Fitting a nanobody to a Clostridium SGNH/GDSL hydrolase

This site on an SGNH/GDSL hydrolase family protein from Clostridium sp. mixes aromatic and aliphatic side chains with charges, amides and exposed backbone. A binder has to cover the greasy patches without stranding the polar groups between them. Here the binder is a nanobody, numbered sequentially along its chain. All structures and outcomes below are computed, and none has been confirmed by experiment.

Target: MINSVYVYGDSILRGTILDSSKKTYYSMKENIAQKLQEKFNICVNNKSKFGRTILKGAREIKAMLRKNEECDLVVLEYGGNDCDHRWCEVSINPEGEHIPNTPIDIFEKVYNEIISEIKSKGIQVAVTSLPPIDSERYFNWVTQNGLNKDNVLMWLKDKQTIAHYQELYSLTATKVALQNNCIYIDIRSEFLKQRDYREFMCEDGIHPNEKGQQLIEETISKYLNSHIAI

Starting nanobody: QVQLQESGGGVVGPGGSLRLACAFSGRTFDILVVAWFRQTPGEERDFVAAISLSSGITSYGDFVEGRFTITRDNAKNTVNLQMNFLKPEDTADYYCAAYIHDLGAGTILYWGQGTQVTVSS

Backbone model:
């Protein structure tokens, strides 16, 4: 019986949207927590935060587990920030080695470890895939403020490499979910089913817009419907 | 919050030298790259030089042609631009900029107030 849900993730599940005119981010007042609470008449604590990596998320989850708070299900969504790079460093040193914020092997290891720890407390785990991103928009977005576009592209070899890095992390989250018998929520496929998923993305190419956030909320509700008792 | 303060601007004859300094404070641990840009009235800012605070790797705009050297002093939270063999076309407002990688927001750029360099003919 699921009555208390915690959501741990980043901007995707926080409901963070780019305001293109101000070039700033804001969080929607109503997000997945409100939708799930209304649909299933349950308590949802959304602990997702803009910019979270699995490393910081895992520390926060461990802290929550030590408090022995009532929790029947944890929904996890990580990888978007983990796969990203320090583009200003790439711009000035395109021939150097540049690692993502969380190397893939560490990302997988920590994901497995935190899921195991949650399950050891008798708590169910759901893991989401990541929405697809628009490499062209994101390349333009990260290079717009004085970065050397040619240098960044030299390091990347192809703008699509940005999307391939993110796809690898989403696939890794899927593998981790399957290996640990988690509830799997496939957000990525729901975006890819759209005729043009880029209409669901902000100008930065990596954050869903309001239409995209609605699609995420509907998807999570659909996948959890068979698992949450009313 | 990052604050940047430039100094060292002034008037010099052709072929002369100036040393600009950029002092930064606030979220200094989060600063990855410090750069210099320059701007003449009515034009966009031109890239002059940049340095990584962690690796010391540098990059220069093409017009620099080996005349300028960017250096860092991490202990003092400063970056310096040594400008040699100055030409009248180097006359501009020079701005220090700091690149921060903010998880989620990506690369964020902070600007100083600028310091004027005038190379009199």

1. The first mutant is L32F/I57Y/Y99L/L103K. On the target, L32 touches R86, C88 and E89, I57 touches N93, and L103 touches G51, T53 and N101. Y99 lies against C88 and L147 and hydrogen bonds to the backbone of N145. With these replacements, the binder likely ranks far below the running best, which is still the starting design. No reliable pose emerges, and the blame cannot be assigned to any one replacement.

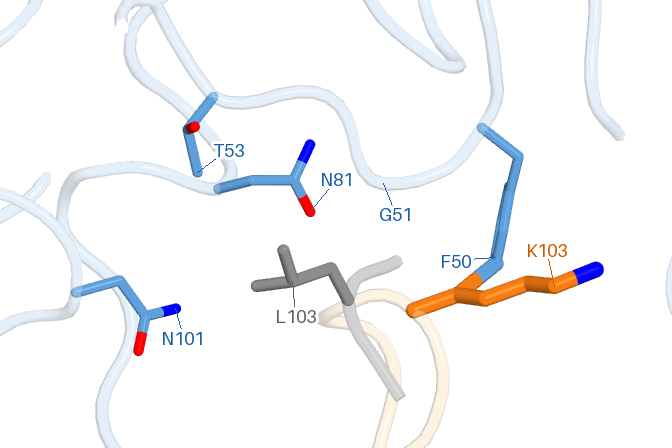
L103K near target F50, G51, T53 and N101, with the old side chain gray, the new one orange and the target's residues blue. Dashes in these pictures mark polar contacts in a single prediction; the text goes by what most predictions agree on, which may be fewer bonds.

2. Next comes F29S/Y99R/H101D/L103P. F29, in CDR1, has no lasting target contact. Y99 and L103 sit as before, while the binder's H101 rests on target R86 and hydrogen bonds to target N101. This mutant versus the running best: predicted to be far weaker. The model cannot place it with confidence. Three contacting CDR3 residues change at once, so the cause is unresolved.

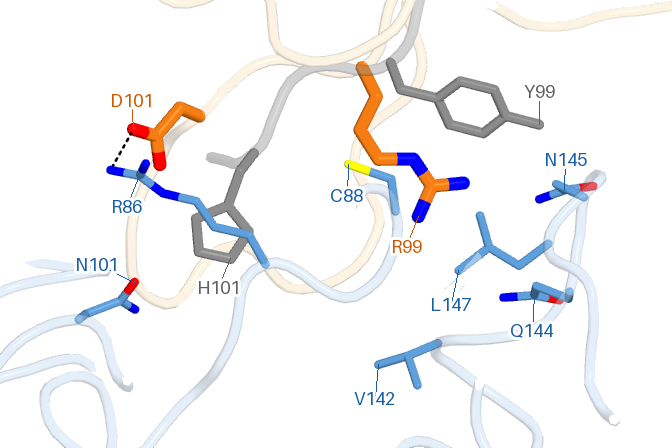
Y99R/H101D with target R86, C88, N101, N145 and L147.

3. A single change is made to CDR3: T107V, where the threonine only grazes target W87 and C88. The predicted outcome for binding is an improvement, and this becomes the running best. Valine settles against W87, and the backbone of binder A105 gains a hydrogen bond to target W141, though binder L32 loses touch with target E89. Trading a hydroxyl for a methyl probably suits the neighboring tryptophan ring.

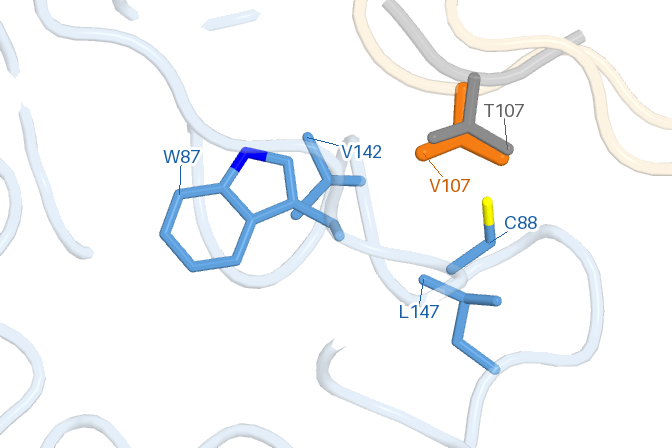
T107V with target W87, C88, V142 and L147.

4. Now consider F29S/D102R/L103Y/A105G. F29 and D102 make no steady contact, L103 touches target G51 and N101, and A105 lies against target Y25 and F50 while bonding to W141. If the binder undergoes these replacements, its complex is expected to form more readily, and all four carry forward. S29 stays clear of the target, R102 brushes Y25, Y103 rests on G51, and G105 lightly touches N81, D84, Y138, W141 and I206. Binder S54 and G106 gain hydrogen bonds to target E89 and Y138, respectively, while V107 loses its packing on W87. Glycine may let the loop reseat itself, but no replacement can be credited alone.

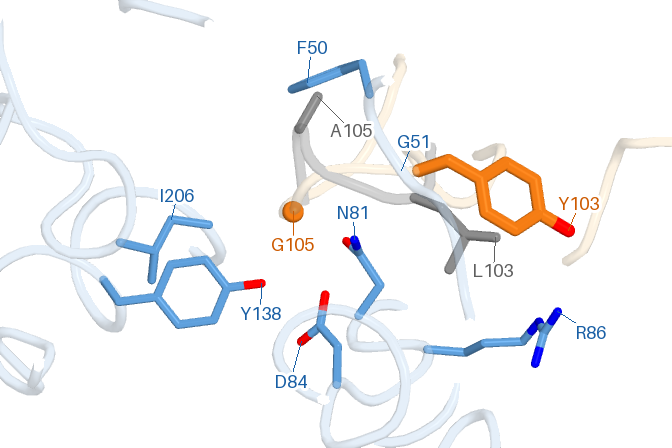
L103Y/A105G with target F50, G51, N81, D84, Y138 and I206.

5. H101D alone replaces the histidine lying against target R86. What this variant does to predicted binding, relative to the running best, is reduce it. Aspartate barely reaches R86. The binder loses its hydrogen bonds from Y99 to target N145 and from G106 to target Y138, though G105 gains one to target W141. An acid beside an arginine looks attractive, but the histidine ring probably offers a packing surface that the short carboxylate cannot.

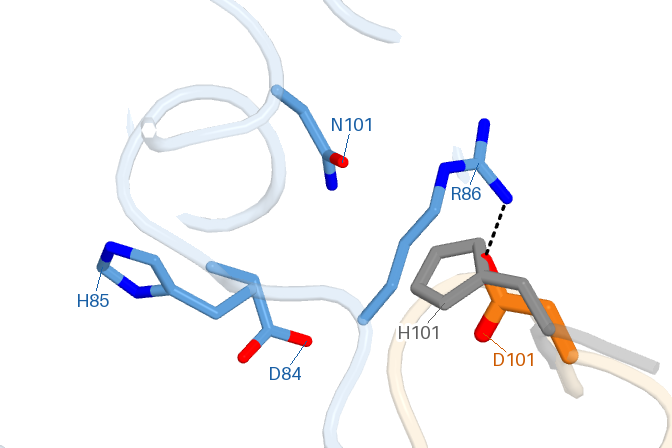
H101D with target D84, H85, R86 and N101.

6. S52N changes a CDR2 serine that hydrogen bonds to target E89. This variant is predicted to be a weaker binder than the running best. Asparagine keeps the bond, but binder S54 loses its own to E89, and binder Y99 loses its bond to target N145. The larger amide may nudge its neighbors out of position.

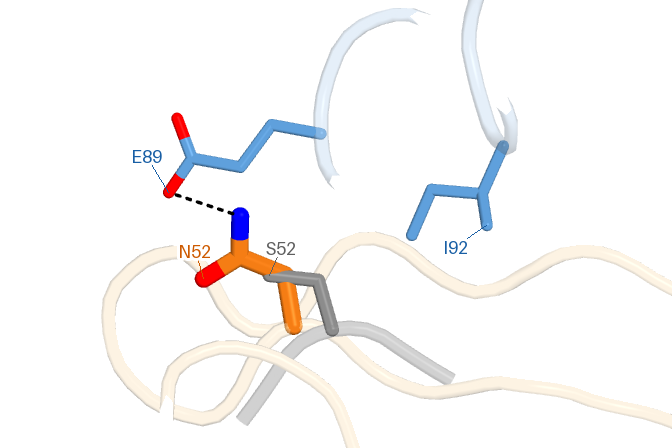
S52N with target E89 and I92.

7. V33R replaces a CDR1 valine nestled against target C88 and I92. With V33R, the binder likely ranks far below the running best. No dependable pose is found. Although target E89 is nearby, a long, charged side chain probably fits poorly on this compact nonpolar patch.

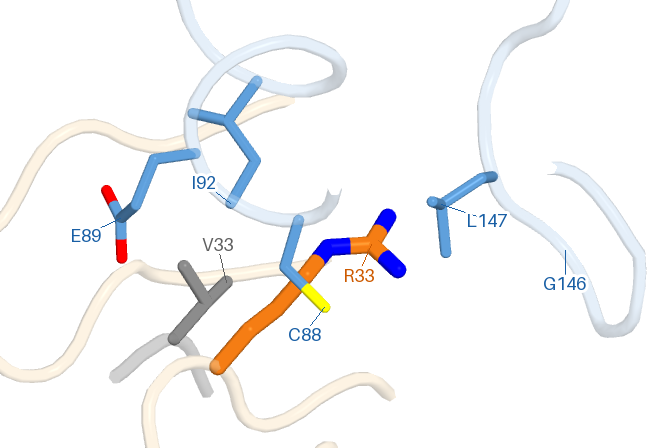
V33R with target C88, E89, I92 and L147.

8. L32I/S54M/Y103Q/G104A spans all three CDRs. On the target, L32 touches R86 and C88, S54 bonds to E89, Y103 rests on G51, and the G104 backbone bonds to N81. This mutant versus the running best: far weaker in the prediction. With no trustworthy pose, contacts cannot show which replacement matters.

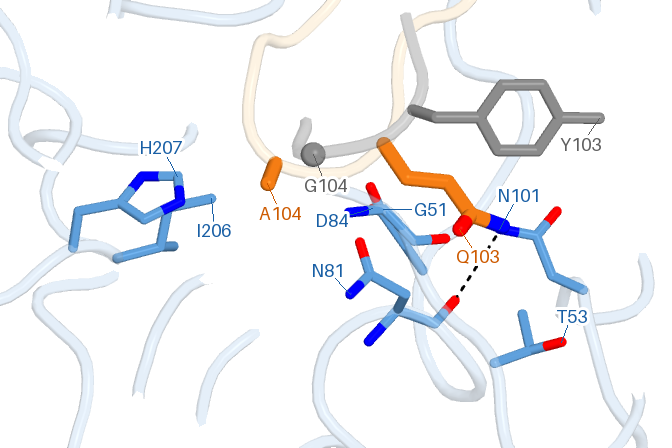
Y103Q/G104A with target G51, T53, N81, N101 and H207.

9. One change is made to the binder: Y99K. The tyrosine covers target C88 and L147 and hydrogen bonds to the backbones of N145 and G146. The computed outcome for binding is a steep decline, and the binder's placement becomes uncertain. Lysine presumably cannot reproduce a broad ring with a precisely placed hydroxyl, and it brings a charge to a largely nonpolar spot.

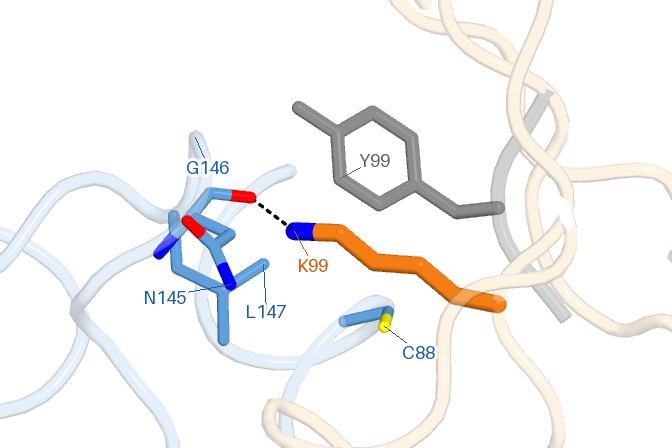
Y99K with target C88, N145, G146 and L147.

10. L109A trims a CDR3 leucine that touches target N145. If the binder undergoes L109A, its complex is predicted to form more readily, making this the running best. Alanine still touches N145, binder Y99 now packs there too, and binder R102 gains contact with target F50. Removing bulk may let the loop sit closer.

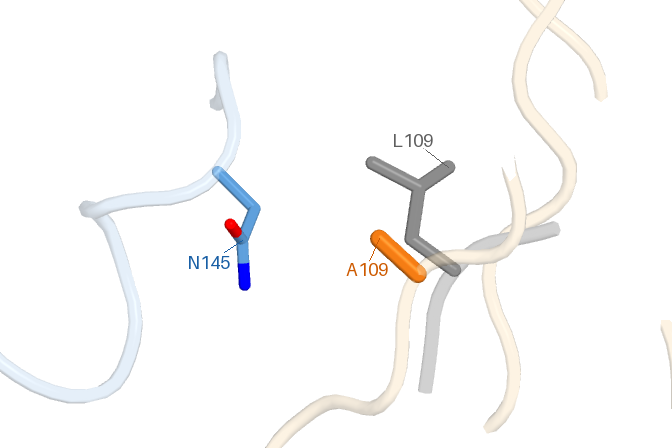
L109A with target N145.

11. S54V removes a CDR2 hydroxyl that bonds to target E89. What this does to predicted binding is essentially nothing, so the running best keeps its serine. Valine only skims E89, and binder R102 loses contact with target F50. This hydrogen bond seems dispensable, perhaps because binder S52 still engages the same glutamate.

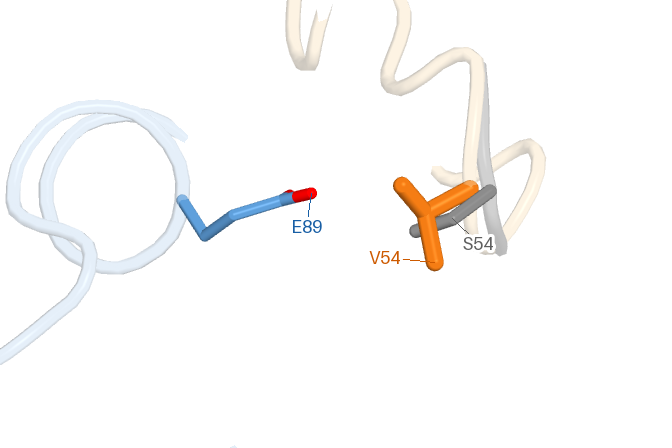
S54V with target E89.

12. G104N adds a side chain to a CDR3 glycine whose backbone bonds to target N81 and H207. The G104N variant is modelled as a weaker binder than the running best. Yet asparagine keeps both bonds, adds one to target S11, and packs against F50, N81 and H207. These contacts do not explain the decline. Crowding or backbone strain could, which would also fit the eighth mutant's alanine.

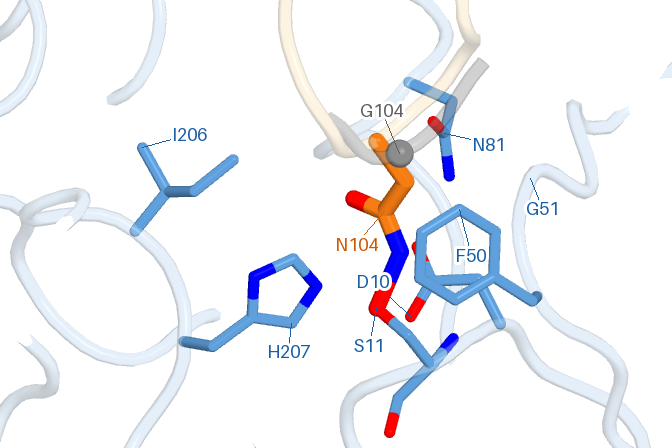
G104N with target S11, F50, N81 and H207.

13. Y99N replaces the tyrosine that now lies against target C88, N145 and L147 and bonds to the N145 backbone. With Y99N, the binder likely ranks far below the running best. Of those contacts, asparagine keeps only C88. Binder V33 and S52 also lose their hold on target E89, while binder A50 picks up target I92. Leucine, arginine, lysine and asparagine here all appear in mutants that fare much worse, suggesting a need for tyrosine's combination of ring and reach.

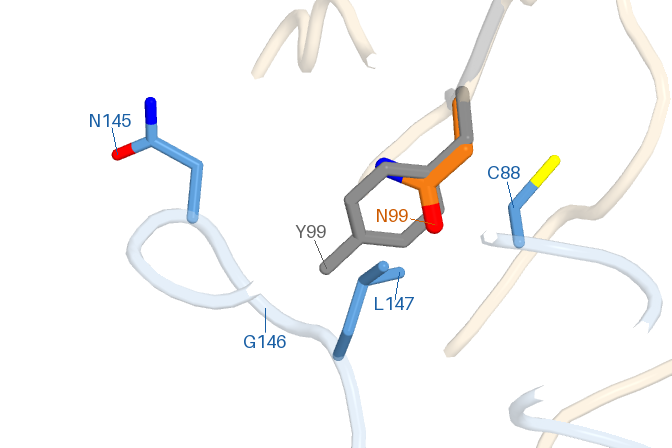
Y99N with target C88, N145, G146 and L147.

14. I57Y enlarges a CDR2 residue that touches target N93. I57Y versus the running best: predicted to be equivalent, so isoleucine stays. Tyrosine packs against target I92 and N93 and hydrogen bonds to the latter. Binder A50 gains contact with I92, while binder R102 loses target F50. Gains and losses may cancel, and this replacement alone probably does not account for the first mutant's result.

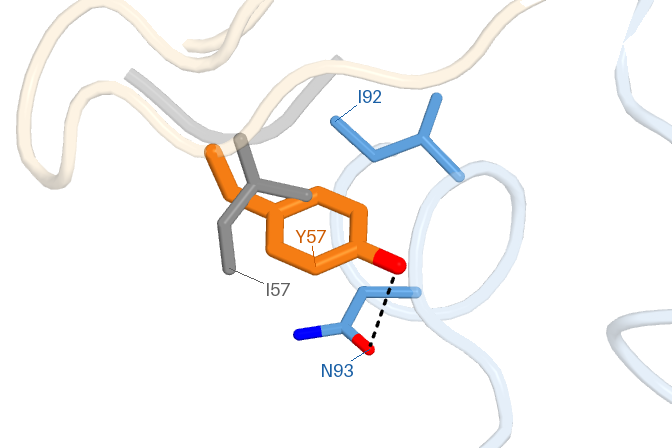
I57Y with target I92 and N93.

The best design overall is the tenth mutant, which carries F29S/D102R/L103Y/A105G/T107V/L109A. It has a confidently modelled interface and is predicted to bind far better than the starting nanobody.

Final nanobody: QVQLQESGGGVVGPGGSLRLACAFSGRTSDILVVAWFRQTPGEERDFVAAISLSSGITSYGDFVEGRFTITRDNAKNTVNLQMNFLKPEDTADYYCAAYIHRYGGGVIAYWGQGTQVTVSS

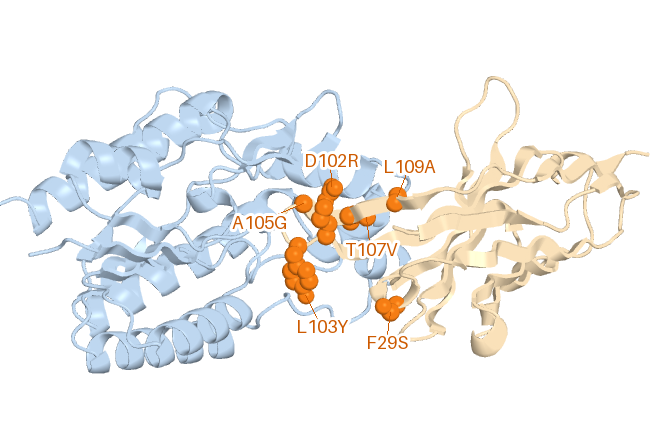
The whole final complex, with the target pale blue, the binder pale orange and side chains that differ from the start as orange spheres.

The predictions favor a binder anchored around target C88, with tyrosine at binder position 99 reaching L147 and N145, and a compact nonpolar residue at 33 against C88 and I92. They favor histidine over aspartate at 101, beside target R86, and a small serine at 52 for target E89.

Along the rest of CDR3, they favor glycine at 104, whose backbone meets target N81 and H207, valine at 107 against target W87, and alanine at 109 beside target N145. R102, Y103 and G105, which meet target F50, G51 and W141 respectively, are supported only as a group, together with S29. Binder positions 54 and 57 look more forgiving.

The changes to avoid, by these predictions, are long positive side chains at 33 or 99, loss of the tyrosine at 99, and extra bulk at 52 or 104, even when it brings new contacts.